The starting design is a 76-residue minibinder, modelled against a largely helical surface of a tetratrico peptide repeat group 5 domain-containing protein from Bacillota.

The target sequence, which may be a single domain of that protein: MGEESLAVPYYKKAITLGLPKDELQGAYLRLGSTYRTLGLYDESKETLKEGISKFPHNKALQTFYAMTLYNLNEHSKAVDLLLNCLVQTTSDPEIKLYKKAIEFYSDKLDHVWK

The starting binder: MNAKELRQLPDFDFMKVIKRAGDKLEAEVEAESANGEPVSDELKAKLVVILKVLGSRFGLGEPTEAEEEALIEIAN

The predicted pose of the binder on its target:
Amino acid sequence: MGEESLAVPYYKKAITLGLPKDELQGAYLRLGSTYRTLGLYDESKETLKEGISKFPHNKALQTFYAMTLYNLNEHSKAVDLLLNCLVQTTSDPEIKLYKKAIEFYSDKLDHVWK
Amino acid sequence: MNAKELRQLPDFDFMKVIKRAGDKLEAEVEAESANGEPVSDELKAKLVVILKVLGSRFGLGEPTEAEEEALIEIAN
Repeated sequence: MGEESLAVPYYKKAITLGLPKDELQGAYLRLGSTYRTLGLYDESKETLKEGISKFPHNKALQTFYAMTLYNLNEHSKAVDLLLNCLVQTTSDPEIKLYKKAIEFYSDKLDHVWK
Repeated sequence: MNAKELRQLPDFDFMKVIKRAGDKLEAEVEAESANGEPVSDELKAKLVVILKVLGSRFGLGEPTEAEEEALIEIAN
């Protein structure tokens, strides 16, 4: 498993050298995911946050960011993000019927409506 | 070696091929830097190939067979 750690220098080099937009998005995702699988959750979070800042519409970056948030025990934020990613990317007509409800509850899951 | 053989390598041997490609790319980058030139689009494309093939090993992308063959050529 140490072989995955050997990938980190290549992803970091890609980011510092500057790549075309599509490839740069992939470098951020790969680096962030690699940091997460290595248990380097703070490094993963910062990498993915920077990637999202540069590519705010990339839902894959946001999905991997949510996985890292889970590892950092930021579970409510992770679920909020994933529910929004789900409704923004789904083609399932049953999920689409409830888009407004999902968006409304995504950051209120702990709230009890009495 | 071809793309199929590359995919079937144990992780250690696979990373040796990646390292060989990376070392050759670094030498090309150093040669361009010695001439005072920015990193060319050709060298950036080689780096992209390395990243895609490397990432695919860990489920992070699917390179084309042509990209896998290009990695093998970079490593030669």

All structures and outcomes here come from computational prediction, and none is measured.

The binder's third helix supplies most of the contact. Its L47 rests against target A14, V48 against target L19 and E23, L51 against target Y10, Y11 and A14, L54 against target A7, Y10 and Y11, and F58 against target E4. From the second helix, M15 meets target E3 and L6, and I18 meets target Y10. Binder L60, in a loop, lies against target R30, S33 and F64, and its backbone hydrogen-bonds to R30.

Each candidate makes one or more replacements in the running best binder, initially the starting design, and is compared with it.

## Candidate 1: V39->S

The V39->S variant looks, in prediction, like a worse binder than the running best. Binder V39 sits in a loop and only grazes target L17. With serine the binder cannot be placed reliably, so a cost from losing nonpolar bulk is only an inference.

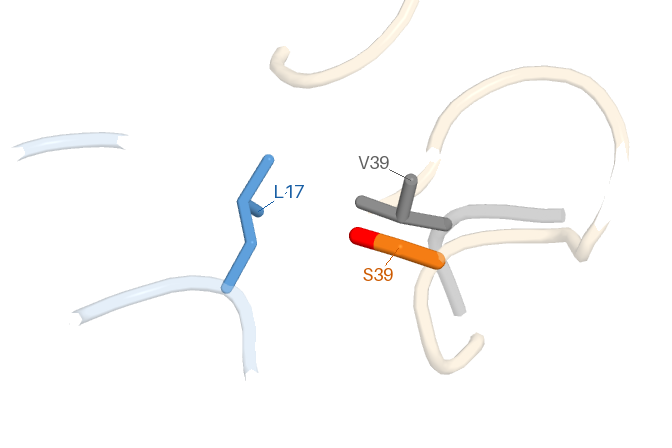
V39->S beside target L17, with the old side chain gray, the new one orange and target residues blue. In every panel, a dashed line is a polar contact in that particular model; the text counts only contacts that most of the models share.

## Candidate 2: K19->W

Predicted affinity after K19->W stands far below that of the running best. Binder K19, on the second helix, just brushes target Y10, and the variant has no dependable pose. A large, rigid ring may fit poorly where a flexible, charged chain can turn toward water.

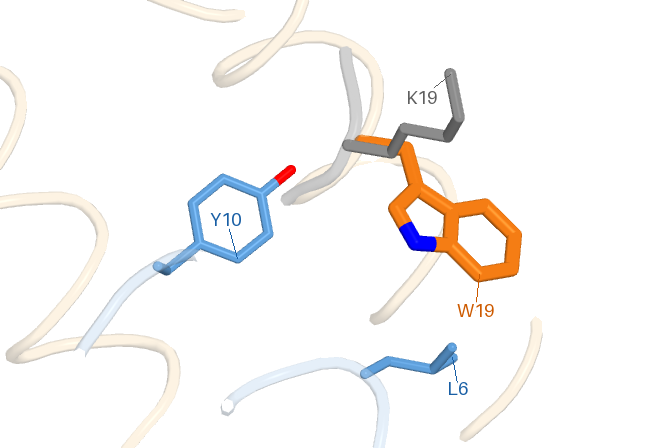
K19->W with target L6 and Y10.

## Candidate 3: I50->V

Our calculations indicate that I50->V disfavors complex formation with the target. Binder I50, on the third helix, has no consistent target contact, and the variant's placement is uncertain, so contacts do not explain the loss. The shorter valine might weaken the binder's own packing.

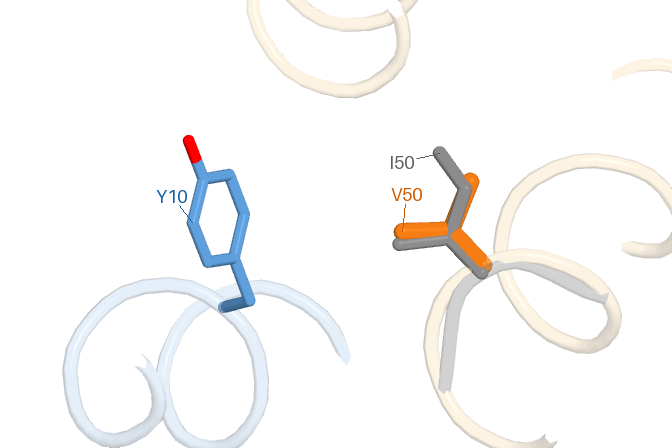
I50->V with target Y10.

## Candidate 4: E26->Q

E26->Q is evaluated for its computed effect on binding, and the call is neutral. Binder E26, on the second helix, has no persistent partner in this design, whereas glutamine hydrogen-bonds to target K13. Exposed hydrogen bonds compete with water, which may be why this one adds so little. E26 stays.

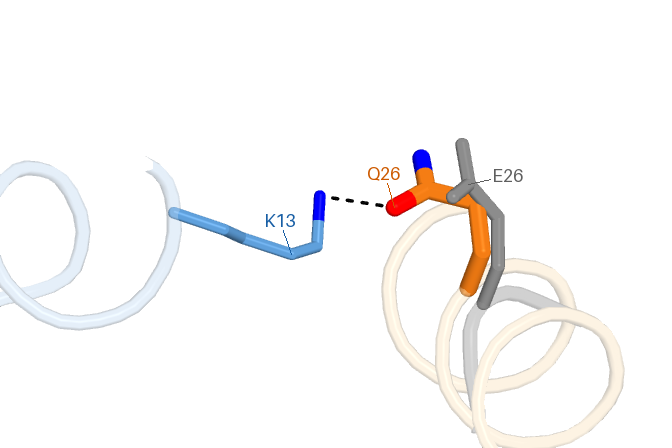
E26->Q with target K13.

## Candidate 5: V39->E

For the V39->E variant, we'd expect binding to be weaker than the running best's. A charge replaces the loop valine that skims target L17, and no reliable complex emerges. As with serine, a polar group may be a poor neighbor for that leucine.

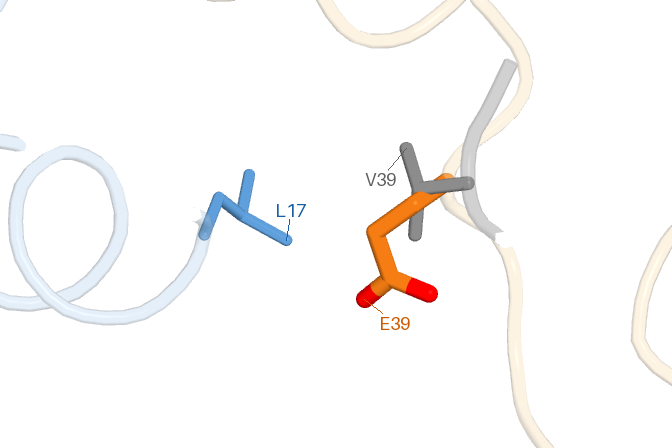
V39->E with target L17.

## Candidate 6: L51->H and L60->D

The predicted verdict on L51->H with L60->D is strongly detrimental. Binder L51 lies against target Y10, Y11 and A14, and binder L60 against target R30, S33 and F64. The variant cannot be placed with confidence. Both replacements plausibly spoil nonpolar packing, even though aspartate could in principle pair with R30, but their effects cannot be separated.

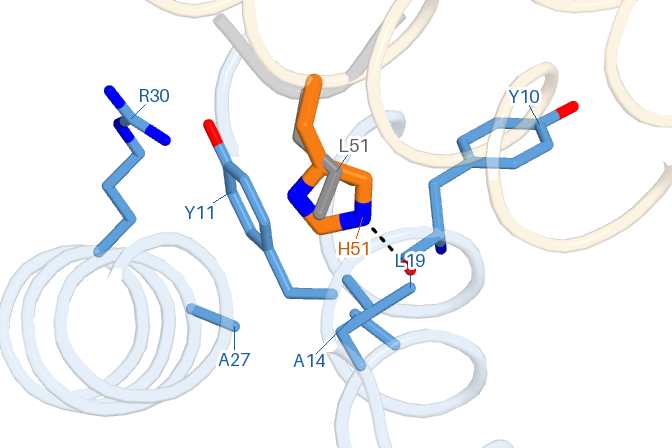
L51->H with target Y10, Y11, A14 and their neighbors.

## Candidate 7: E26->L and L54->P

The variant with E26->L and L54->P looks, as modelled, like a worse binder than the running best. Binder E26 has no regular contact to lose, while L54 covers target A7, Y10 and Y11. The new arrangement is unresolved. Proline lacks the backbone NH that a helix needs, making it the natural suspect, though it is not tested alone.

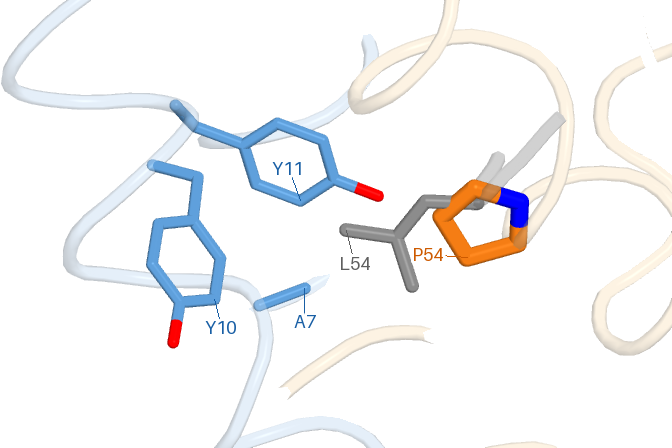
L54->P with target A7, Y10 and Y11.

## Candidate 8: K19->F and F58->K

Computed affinity after K19->F and F58->K stands below that of the running best. One replacement puts a ring at the fringe of target Y10, and the other removes the ring resting on target E4. Lysine might attract that glutamate, but no trustworthy pose shows this, and either replacement could cause the loss.

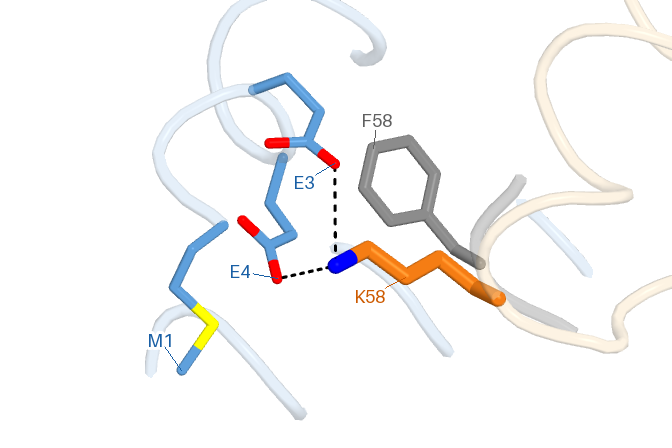
F58->K with target M1, E3 and E4.

## Candidate 9: K19->E

Our calculations indicate that K19->E is neutral toward complex formation. Glutamate keeps the faint contact with target Y10 and also brushes target L6. Since either charge is tolerated and both aromatic candidates lose ground, binder position 19 seems to suit a flexible polar chain. The starting design remains the running best.

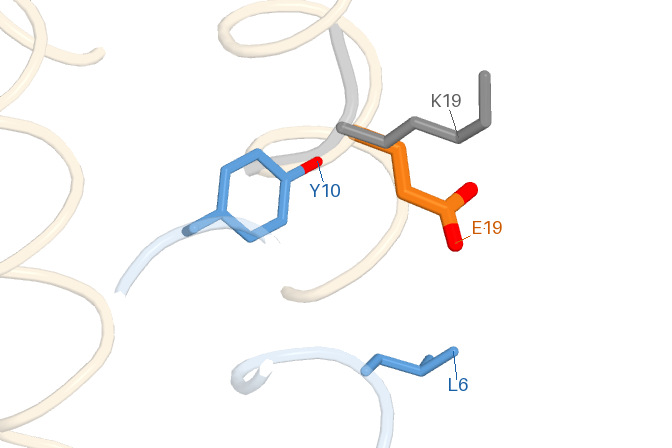
K19->E with target L6 and Y10.

## Candidate 10: L47->A

L47->A is evaluated for its predicted effect on binding, and the call is strongly favorable. The third-helix leucine presses on target A14, whereas alanine only skims target L17 and L19. Elsewhere, binder K44 gains contact with target G18, and binder L51 trades target Y10 for R30. One reading is that leucine is too bulky here, and trimming it lets the helix settle into a better position. L47->A is carried forward.

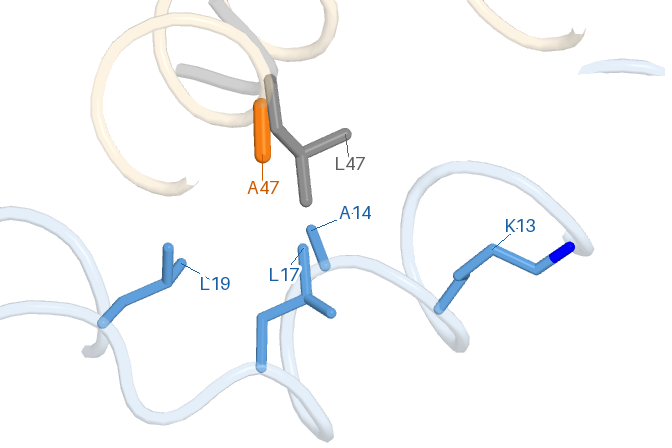
L47->A with target K13, A14, L17 and L19.

## Candidate 11: V39->W and L60->Q

With V39->W and L60->Q, we'd expect binding to be much weaker than the running best's. Binder V39 lightly meets target L17, while binder L60 lies against target R30 and S33. No dependable pose results. Glutamine could still make the backbone hydrogen bond to R30, so lost leucine packing or crowding by tryptophan are plausible causes, neither of them isolated.

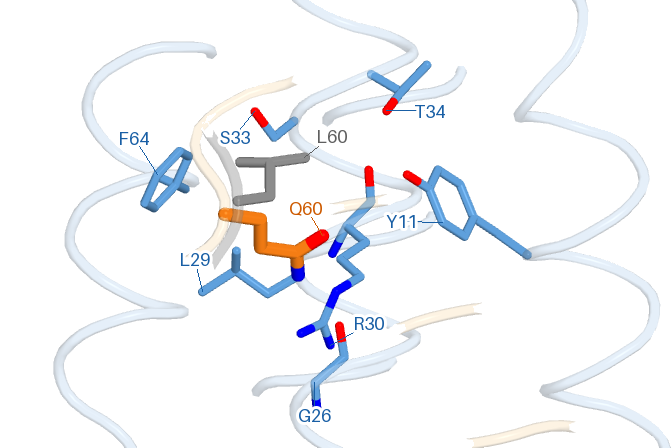
L60->Q, laid onto the earlier design's pose, with target R30, S33, F64 and their neighbors.

## Candidate 12: V39->L

The computed verdict on V39->L is detrimental. Leucine makes fuller contact with target L17 than valine does, and binder L51 gains target A27, so the contacts do not explain the decline. With serine, glutamate and leucine all falling short, valine's compact, branched shape may matter to the loop itself.

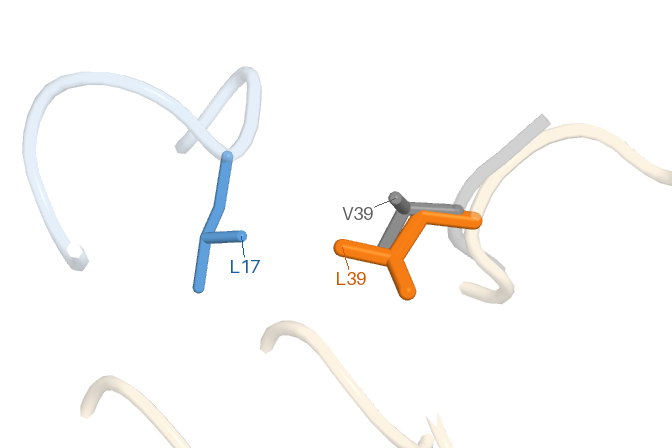
V39->L with target L17.

## Candidate 13: L51->A

The L51->A variant looks, in prediction, like a far worse binder than the running best. Leucine spans target Y11 and R30, while alanine reaches only Y11, probably leaving a gap in the interface. Binder V39 gains firmer contact with target L17, but binder D11 comes close to the like-charged target E3, which may add to the cost.

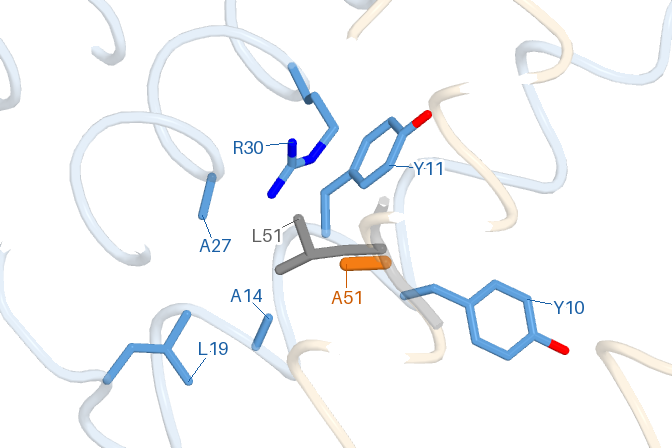
L51->A with target Y11, R30 and their neighbors.

## Candidate 14: V48->Y

Modelled affinity after V48->Y stands far below that of the running best. Valine meets target L19 and E23, but tyrosine keeps only E23. Binder L51 gains target A27, and binder D11 again approaches target E3. The ring may be too large to fit beside L19, sacrificing a nonpolar contact.

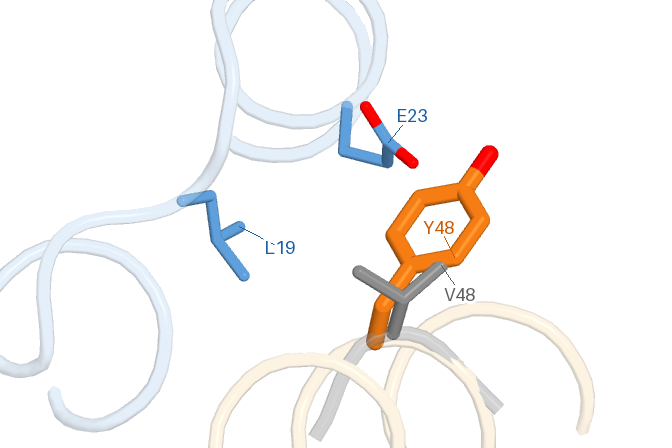
V48->Y with target L19 and E23.

## Candidate 15: D11->I and F12->K

Our calculations indicate that D11->I and F12->K together favor complex formation. Both lie on the second helix near target E3. Isoleucine keeps aspartate's contact with E3 without the negative charge, and lysine lies against E3 where phenylalanine hardly reached it. Binder V39 also closes on target L17. A better charge match is a reasonable inference, though neither replacement can be credited alone. Both are carried forward.

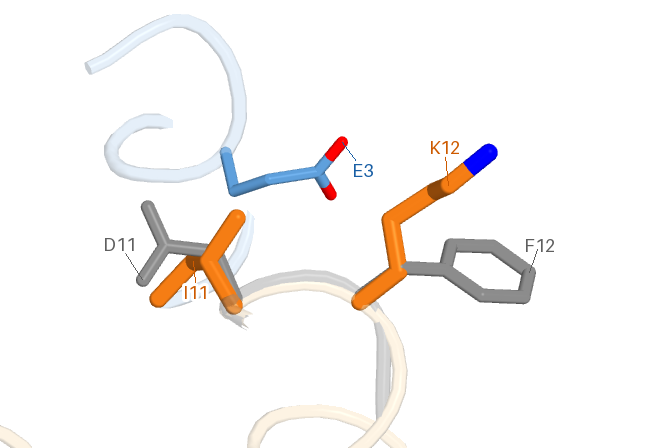
D11->I and F12->K with target E3.

## Candidate 16: L51->I

L51->I is evaluated for its modelled effect on binding, and the call is favorable. Leucine contacts target Y11 and R30, whereas isoleucine nestles among target Y10, Y11, A14 and A27. Binder A47 now meets target A14 too. The two side chains are the same size, so the gain probably reflects shape: isoleucine branches closer to the backbone. L51->I is carried forward.

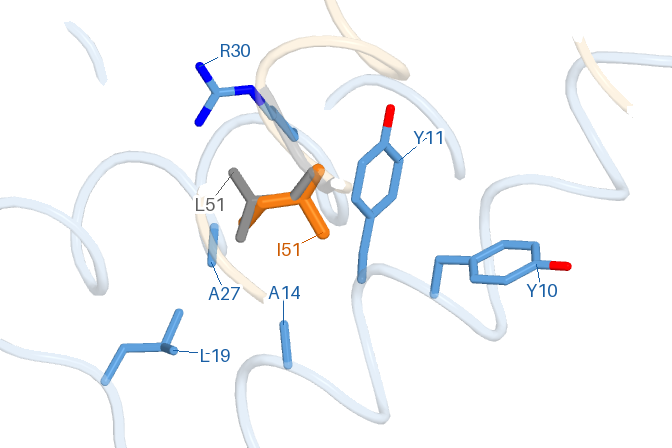
L51->I with target Y10, Y11, A14, L19, A27 and R30.

## Candidate 17: G55->F

For the G55->F variant, we'd expect binding to be far weaker than the running best's. The third-helix glycine scarcely meets target Y11 and R30, while phenylalanine contacts both, plus target G26 and A27. Binder M15, V48 and F58 gain target Y10, P20 and A7, respectively. However, binder K44 loses its packing and hydrogen bond with target G18, and binder A47 leaves target A14. The ring may act as a wedge, lifting the early part of the helix.

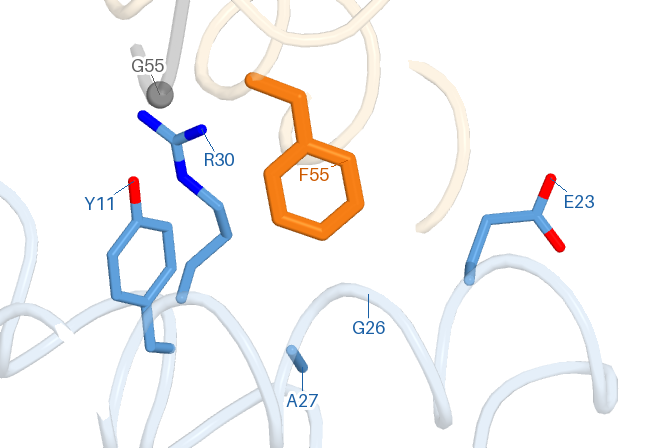
G55->F with target Y11, E23, G26, A27 and R30.

## Candidate 18: I51->M and L54->Y

The predicted verdict on I51->M with L54->Y is strongly detrimental. Methionine keeps target Y11 and A27 and reaches R30, but gives up Y10 and A14. Tyrosine keeps target A7 and Y10, adds L6 and hydrogen-bonds to the backbone of E3 and A7, but loses Y11. Binder I50 gains target Y10. The new contacts apparently fail to replace the close fit around the target's tyrosines, though each replacement's share is unknown.

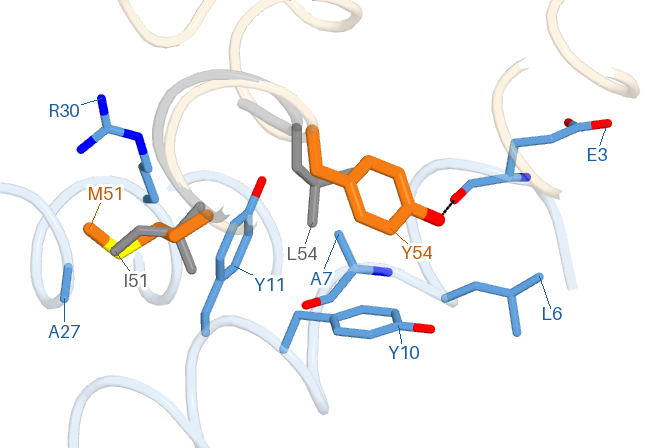
I51->M and L54->Y with target E3, A7, Y10, Y11 and their neighbors.

## The overall best and what the target wants

Candidate 16 is the overall best. It carries D11->I, F12->K, L47->A and L51->I, has a confidently modelled interface, and is predicted to bind far better than the starting design.

Its sequence: MNAKELRQLPIKDFMKVIKRAGDKLEAEVEAESANGEPVSDELKAKAVVIIKVLGSRFGLGEPTEAEEEALIEIAN

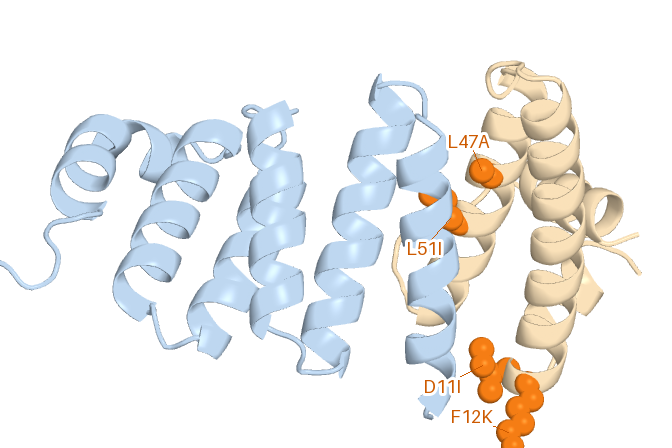
The final complex, with the target pale blue, the binder pale orange and side chains that differ from the start as orange spheres.

The predictions favor a helix that lays medium-sized aliphatic side chains against target Y10, Y11 and the nearby alanines. Binder I51 and L54 form this center, with isoleucine preferred to leucine at 51 and alanine apparently too small. The neighboring binder positions do better kept compact: alanine at 47 against target A14, valine at 48 against target L19 and E23, and glycine at 55.

Around that center, binder M15 and I18 cover target L6 and Y10, and binder V29 and V39 meet target L17. Binder K44 hydrogen-bonds to the backbone of target G18, binder E26 forms a salt bridge with target K13, and binder L60 holds target R30 through both backbone and side chain. Binder F58 rests on the acidic target E3 and E4. Nearby, the predictions favor an uncharged residue at binder position 11 together with a positive one at 12, although K12 is not among the final model's main contacts.

The predictions argue against extra bulk at binder positions 47, 48 and 55, tryptophan at 19, and the alternatives tried for V39. Less directly, since the evidence comes from paired replacements, they discourage proline or tyrosine at 54 and polar residues at 51, 58 and 60. On this surface they favor side chains sized to the available space, even where a larger one would touch more of the target.